# Side-chain swaps in a minibinder against NrdR

The target is NrdR from Actinomycetes, a transcriptional repressor of ribonucleotide reductase genes. The sequence used here may cover only one domain, and the binding site lies on its helices and a connecting loop.

Target sequence: MIKRSGVSEEFSRQKVVAGVRKACQGRPVSEDDLAKLAQRVEENIRSQGIAEIDADEVGLAILDPLRELDQVAYLRFASVYQGFDSLEDFEAAISSLRAERETARSEE

Starting minibinder, 93 residues: SEEEEVFDEYLDLALEALRVLRRLGARMRDVYEPPEGSDEEVKRRLARLMERGKTSVSAAAEFVRLAIFAGLASYSLWREAVRQLRRWLESRR

Predicted structure:
Amino acid sequence: MIKRSGVSEEFSRQKVVAGVRKACQGRPVSEDDLAKLAQRVEENIRSQGIAEIDADEVGLAILDPLRELDQVAYLRFASVYQGFDSLEDFEAAISSLRAERETARSEE
Amino acid sequence: SEEEEVFDEYLDLALEALRVLRRLGARMRDVYEPPEGSDEEVKRRLARLMERGKTSVSAAAEFVRLAIFAGLASYSLWREAVRQLRRWLESRR
């Protein structure tokens, strides 16, 4: 049971929605989209069988569903939750998205 | 679509710029924030930082940060970020 910075929080669907909504500012993302995303994140976390989760782990669980929802919002959010201590983290996020987009285009 | 092609180009340029910053030993440690000011003010700030970023590592880091964040903020700024990223990267070759 390891916690980052010694801080642990109860999972909160409202925190997930609030954080993602901010990243989606100006994007074509509805409140229904946000609610569905938060539910998907909650289900993922519950599959891990824990009642308390590190804030970093919540942020990581948001990344994949958010990337599927809106890639611009994903990049905005990833800068916060990957804790960009280095250019490599930002570089990795952009590189991963670029590769995914290239694969999707080739399958059309 | 035209929007997807512009986004792909932006991603390519941002990635190359981040790799250049890494080689320069620069750091970028910020959460996303939309640039302050009108689009015209942001475009002028991008151009100034691009020029200063040719010779100053800290200005280069500020430039790349602003270009990435401007490109995420609006379509108009996205086009400008692409243009300035191209200019800066050419100056490094």

The target site combines nonpolar side chains, including Val72, Leu75, Leu87, Phe90 and Ile94, with charged ones such as Glu91, Arg98 and Arg101. The binder meets it with helix 1, the following loop and helix 3. Each variant makes one swap in the running best and is compared with it. All structures and binding effects are computed rather than measured, and may be mistaken.

1. D30I replaces binder loop residue Asp30, which only grazes target Ser79. The way I read the prediction, D30I is a gain for binding, and it joins the running best. Ile30 rests against target Leu87 and Phe90, while binder Met28 and Phe69 lose contact with Phe90. The likely benefit is that a poorly engaged charge gives way to a side chain able to cover a nonpolar patch.

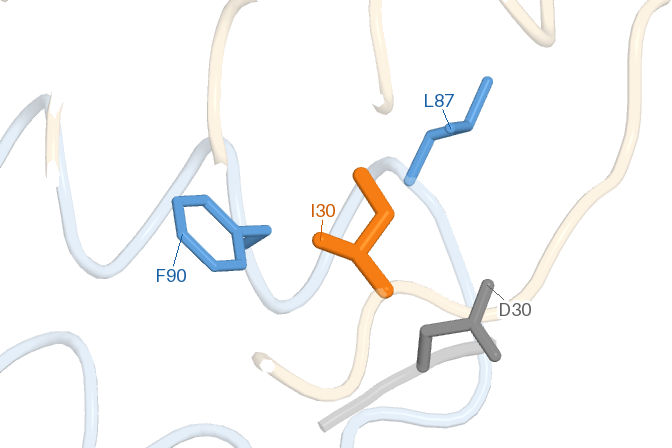
D30I is shown with the old side chain in gray, the new one in orange, and target Leu87 and Phe90 in blue. Throughout, dashed lines are the polar contacts of just the one model drawn; the description keeps to bonds found in a majority of the models.

2. L15Y changes Leu15 on binder helix 1, which lies against target Glu91 and Ser95. With L15Y, the binder is predicted to be on par with the running best, so leucine stays. Tyrosine also reaches target Ile94 and Arg98, but binder Asp8, Asp12 and Arg19 lose some packing. The gains and losses may cancel.

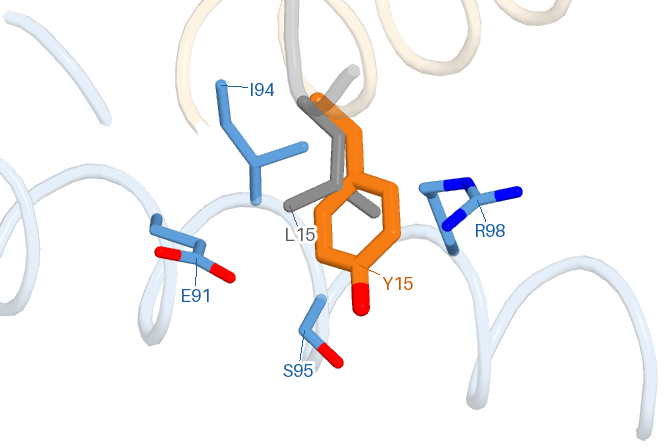
L15Y is shown with target Glu91, Ile94, Ser95 and Arg98.

3. A14Y enlarges Ala14 on binder helix 1, which scarcely reaches target Ile94. Computed binding strength is lower than for the running best, and the swap is dropped. Tyr14 does meet Ile94, but binder Asp8 and Arg19 stop packing against target Arg98 and Glu91, respectively. The rigid ring may be too bulky to fit without disturbing its neighbors.

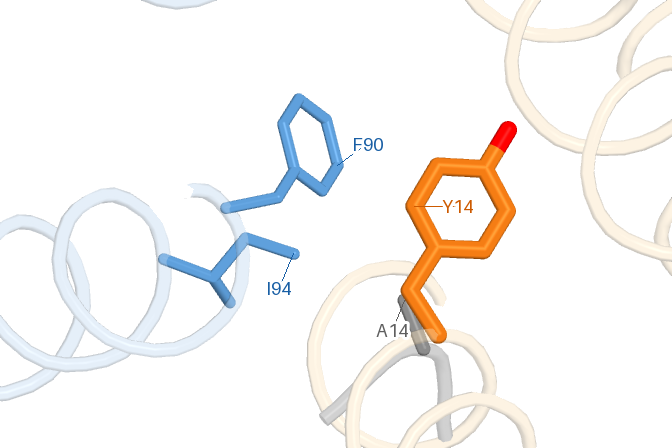
A14Y is shown beside target Phe90 and Ile94.

4. I30Y alters binder Ile30, which covers target Leu87 and Phe90. Swapping in I30Y is expected to leave an equally good binder, so isoleucine remains. Tyr30 keeps both contacts and forms a backbone-to-backbone hydrogen bond with target Phe84, while binder Met28 loses Leu87. Either side chain appears to supply enough nonpolar surface for this patch.

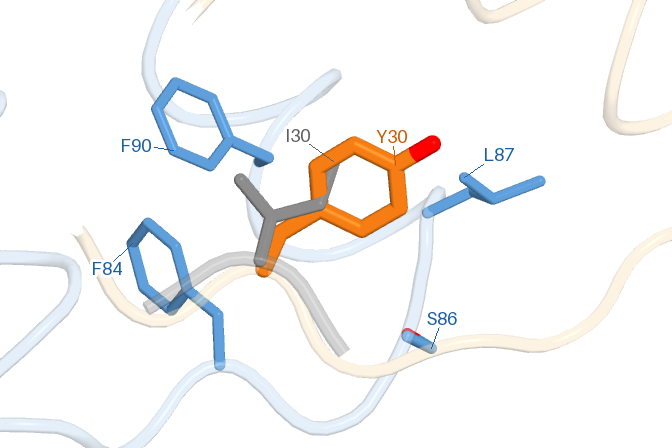
I30Y is shown with target Phe84, Ser86, Leu87 and Phe90.

5. D8Q removes the charge of Asp8 on binder helix 1, which touches target Arg98 and forms salt bridges with Arg101 and Arg105. For binding, D8Q is predicted to be harmful, and it is set aside. Gln8 merely leans on Arg101, and the bridge from binder Arg19 to target Glu91 also disappears. A neutral amide is probably a poor substitute for an acid among these arginines.

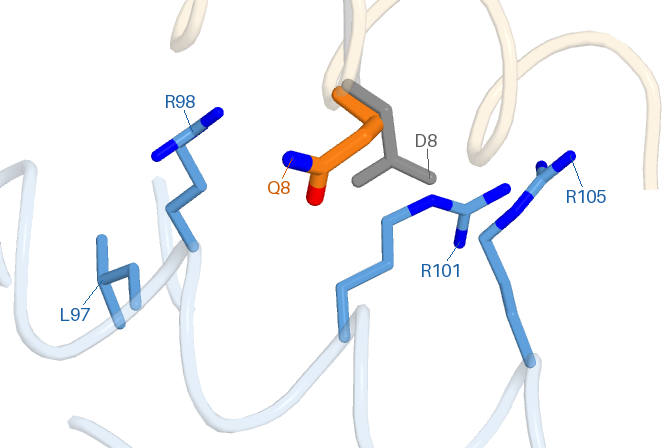
D8Q is shown with target Leu97, Arg98, Arg101 and Arg105.

6. F69E puts an acid in place of Phe69 on binder helix 3, which has no lasting target contact in the running best. The variant shows essentially unchanged binding in the model and is not adopted. Glu69 finds no steady partner either, which may explain why so different a side chain is tolerated.

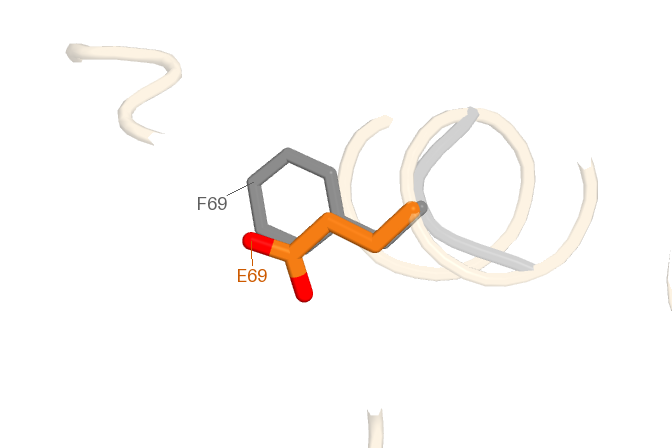
F69E is shown with no target residue close enough to draw.

7. L72I reshapes Leu72 on binder helix 3, which sits against target Val72 and Leu75 and hydrogen-bonds through its backbone to target Arg76. As I read the model, L72I is a loss for binding, so leucine stays. Ile72 keeps these contacts and adds packing against Arg76, so its own contacts do not explain the loss. Isoleucine branches closer to the backbone, which may suit the helix or the local fit less well.

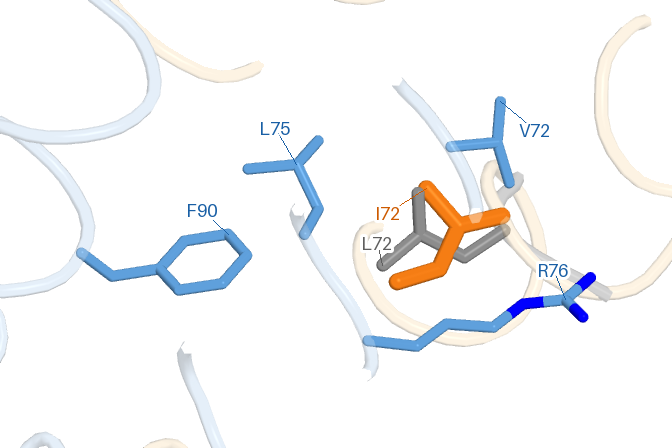
L72I is shown with target Val72, Leu75, Arg76 and Phe90.

8. M28R puts a charge at binder loop residue Met28, which rests on target Leu87. The prediction is a poorer binder than the running best, and methionine is retained. Arg28 only brushes target Asp85, Ser86 and Leu87. It seems to give up a useful nonpolar contact without gaining a salt bridge to the nearby aspartate.

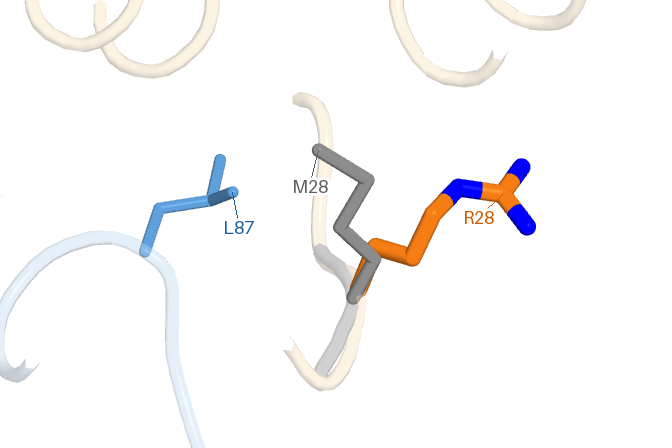
M28R is shown beside target Leu87.

9. A73G removes the methyl group of Ala73 on binder helix 3, which lightly touches target Arg76. Modelled binding strength seems level with the running best, so alanine stays. Gly73 makes only glancing contact with target Arg27 and Arg76, suggesting that the methyl group contributes little to the interface.

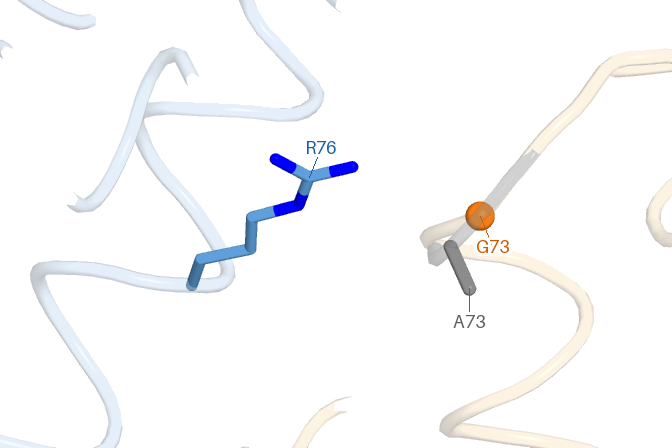
A73G is shown beside target Arg76.

10. V31L lengthens binder loop residue Val31, which lies against target Val80. Swapping in V31L is predicted to give about as good a binder, and valine is kept. Leu31 meets target Gly83 instead, apparently trading one small contact for another of similar worth.

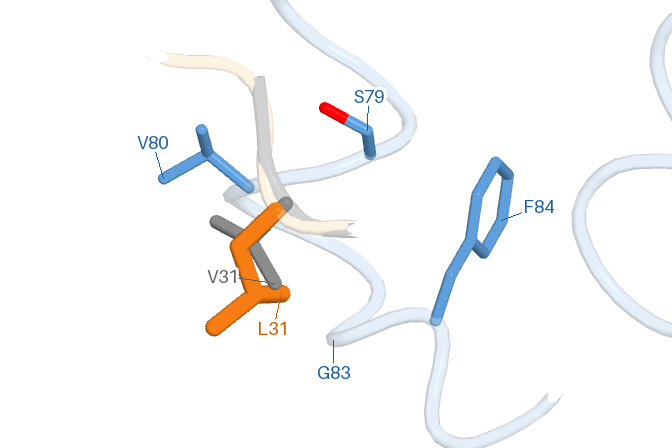
V31L is shown with target Ser79, Val80, Gly83 and Phe84.

11. A14L returns to binder Ala14 and its faint contact with target Ile94. For binding, A14L is computed to be beneficial, and it is carried forward. Leu14 itself only grazes target Phe90, while binder Leu15 gains target Ile94 and binder Ile30 loses target Leu87. These contacts offer no clear explanation. Leucine may fill space and support its neighbors where the larger, stiffer tyrosine fits poorly.

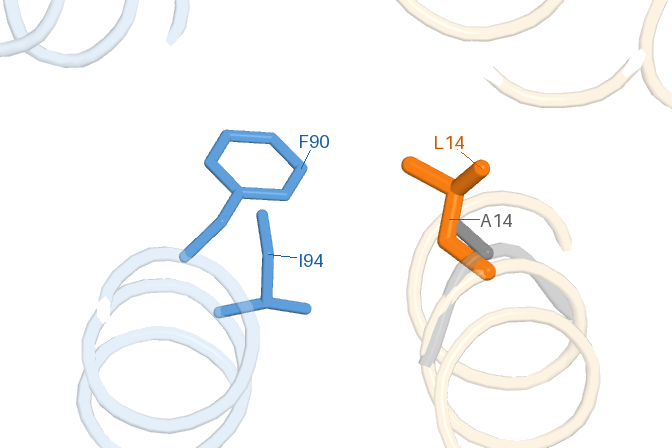
A14L is shown beside target Phe90 and Ile94.

12. R22H replaces Arg22 on binder helix 1, which lies along target Glu88 and forms a salt bridge with target Glu91. The variant shows poorer predicted binding and is dropped. His22 hydrogen-bonds to Glu88, but the bridge is gone. Shorter and mostly uncharged, histidine probably cannot serve this acidic patch as arginine does.

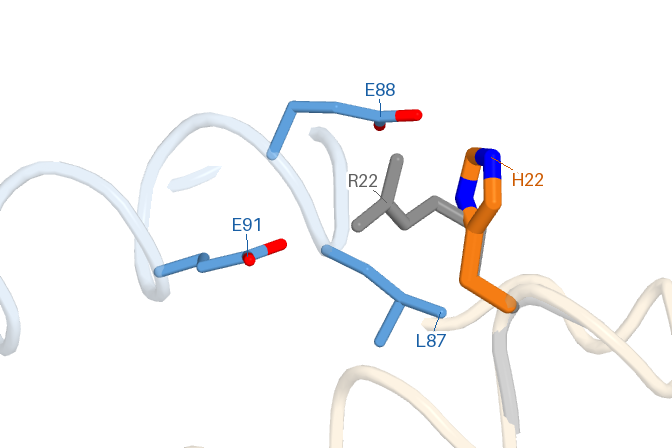
R22H is shown with target Leu87, Glu88 and Glu91.

13. L11F puts a ring at Leu11 on binder helix 1, which nestles against target Ile94 and Arg98. By my reading of the prediction, L11F is a loss for binding, so leucine remains. Phe11 keeps both partners and also reaches target Leu75, Leu97 and Arg101. The contacts alone do not explain this result, though crowding by the ring is a possibility. Touching more residues need not mean fitting better.

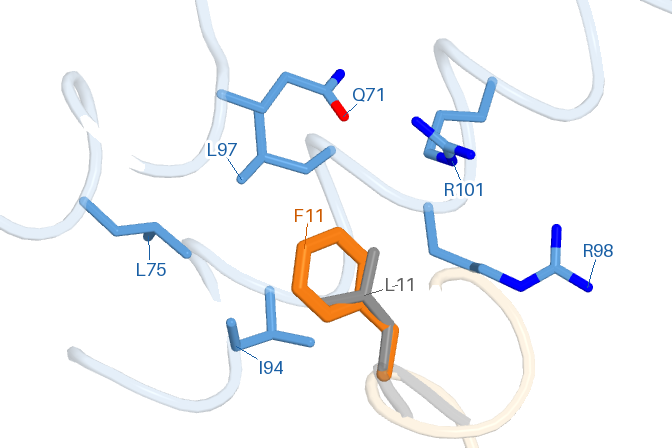
L11F is shown with target Gln71, Leu75, Ile94, Leu97, Arg98 and Arg101.

14. W78A trims Trp78 on binder helix 4, which has no persistent contact with the target. With W78A, the design is predicted to bind better, and it becomes the running best. Ala78 has no steady target contact either, but binder Glu4 gains a salt bridge to target Arg101, and binder Leu14 settles against target Phe90. The effect is presumably indirect, perhaps because removing the bulky ring lets the helices sit differently.

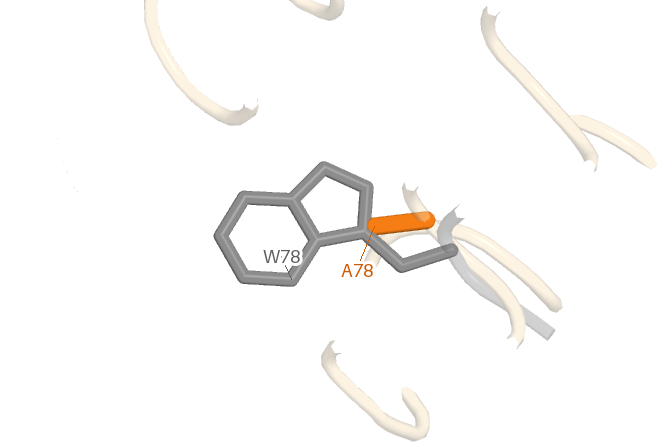
W78A is shown with no target residue near enough to draw.

15. V82I slightly enlarges Val82, another residue on binder helix 4 without a stable target contact. Predicted binding strength is about level with the running best, so valine stays. Ile82 likewise does not engage the target, a likely reason why it matters little, although binder Leu14 loses its packing against target Phe90.

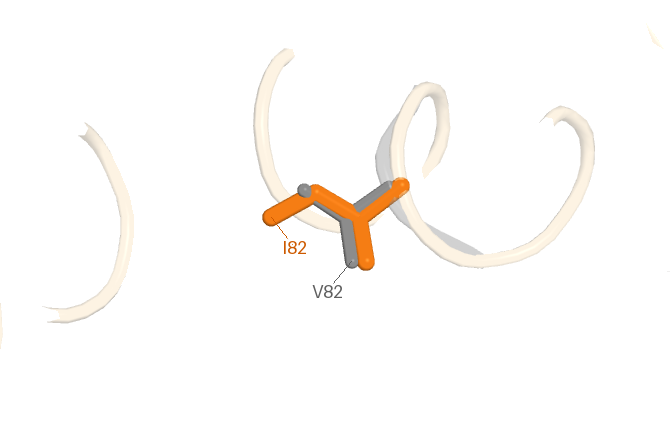
V82I is shown with no target residue within drawing range.

16. F7M replaces Phe7 on binder helix 1, which presses against target Val72 and Arg101. Swapping in F7M is expected to leave a weaker binder, and the swap is not kept. Met7 retains Arg101 but loses Val72, and binder Leu14 slips off target Phe90. The broad ring probably spans its two partners better than a thin, flexible chain.

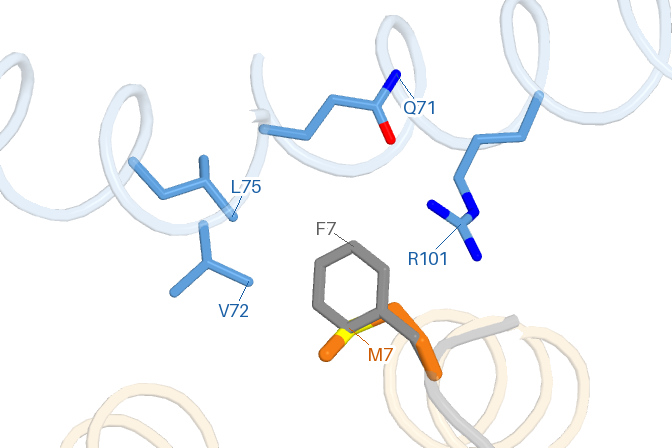
F7M is shown with target Gln71, Val72, Leu75 and Arg101.

17. L72D puts an acid at binder Leu72, whose side chain meets target Val72 and Leu75 and whose backbone bonds to target Arg76. For binding, L72D is predicted to be very harmful, and it is discarded. The modelled complex is too uncertain for new contacts to be described. A plausible cause is the cost of pressing a charge against a nonpolar surface while giving up leucine's packing.

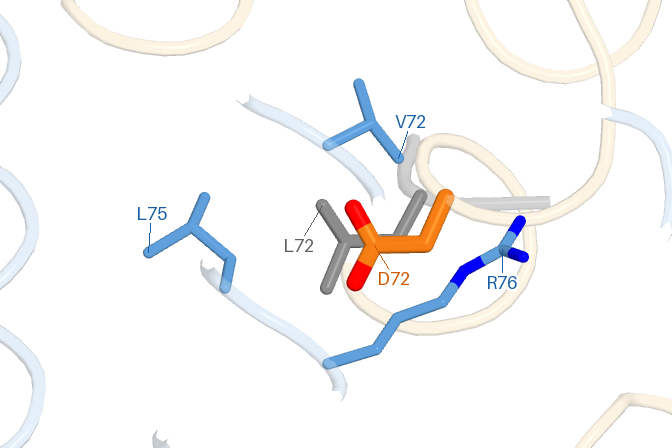
L72D is shown with target Val72, Leu75 and Arg76.

18. L72A shortens the same binder leucine, next to target Val72, Leu75 and Arg76, to a methyl group. The variant shows far poorer computed binding, so Leu72 stays. Ala72 keeps the backbone hydrogen bond but loses both nonpolar partners, and binder Leu14 and Val31 lose target Phe90 and Val80, respectively. Together with the isoleucine and aspartate variants, this suggests that the position depends on leucine's size and shape as well as its nonpolar character.

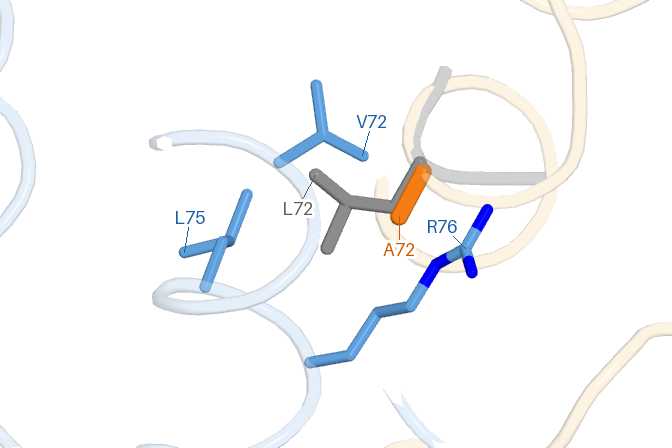
L72A is shown with target Val72, Leu75 and Arg76.

The best design overall is D30I + A14L + W78A. It is predicted to bind far better than the start, and its interface is modelled with confidence.

Final sequence: SEEEEVFDEYLDLLLEALRVLRRLGARMRIVYEPPEGSDEEVKRRLARLMERGKTSVSAAAEFVRLAIFAGLASYSLAREAVRQLRRWLESRR

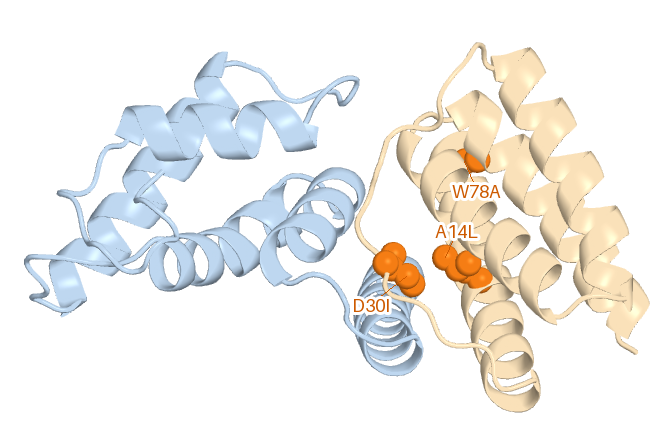
The final complex is shown with the target in pale blue, the binder in pale orange, and the side chains changed by D30I + A14L + W78A as orange spheres.

Against this target, the predictions favor nonpolar side chains of closely matched shape. Binder Leu72, on target Val72 and Leu75, is the most sensitive position tested. On binder helix 1, the preferences are an aromatic ring at position 7 and leucine at positions 11 and 14. In the binder loop, they are methionine at 28 and a large hydrophobic residue, isoleucine or tyrosine, at 30, facing the patch formed by target Leu87 and Phe90.

Around this core, the predictions favor complementary charges: an acid at binder position 8 for target Arg98 and Arg101, and arginine at binder position 22 for target Glu91. Away from direct contact, they prefer alanine to tryptophan at binder position 78. Binder positions 15, 31, 69, 73 and 82 each tolerate the one swap tried, without gain. The changes predicted to be worth avoiding in the binder are shrinking, charging or rebranching Leu72, placing aromatic rings at 11 or 14, trading Phe7 for methionine or Met28 for arginine, and removing the charge at 8 or 22.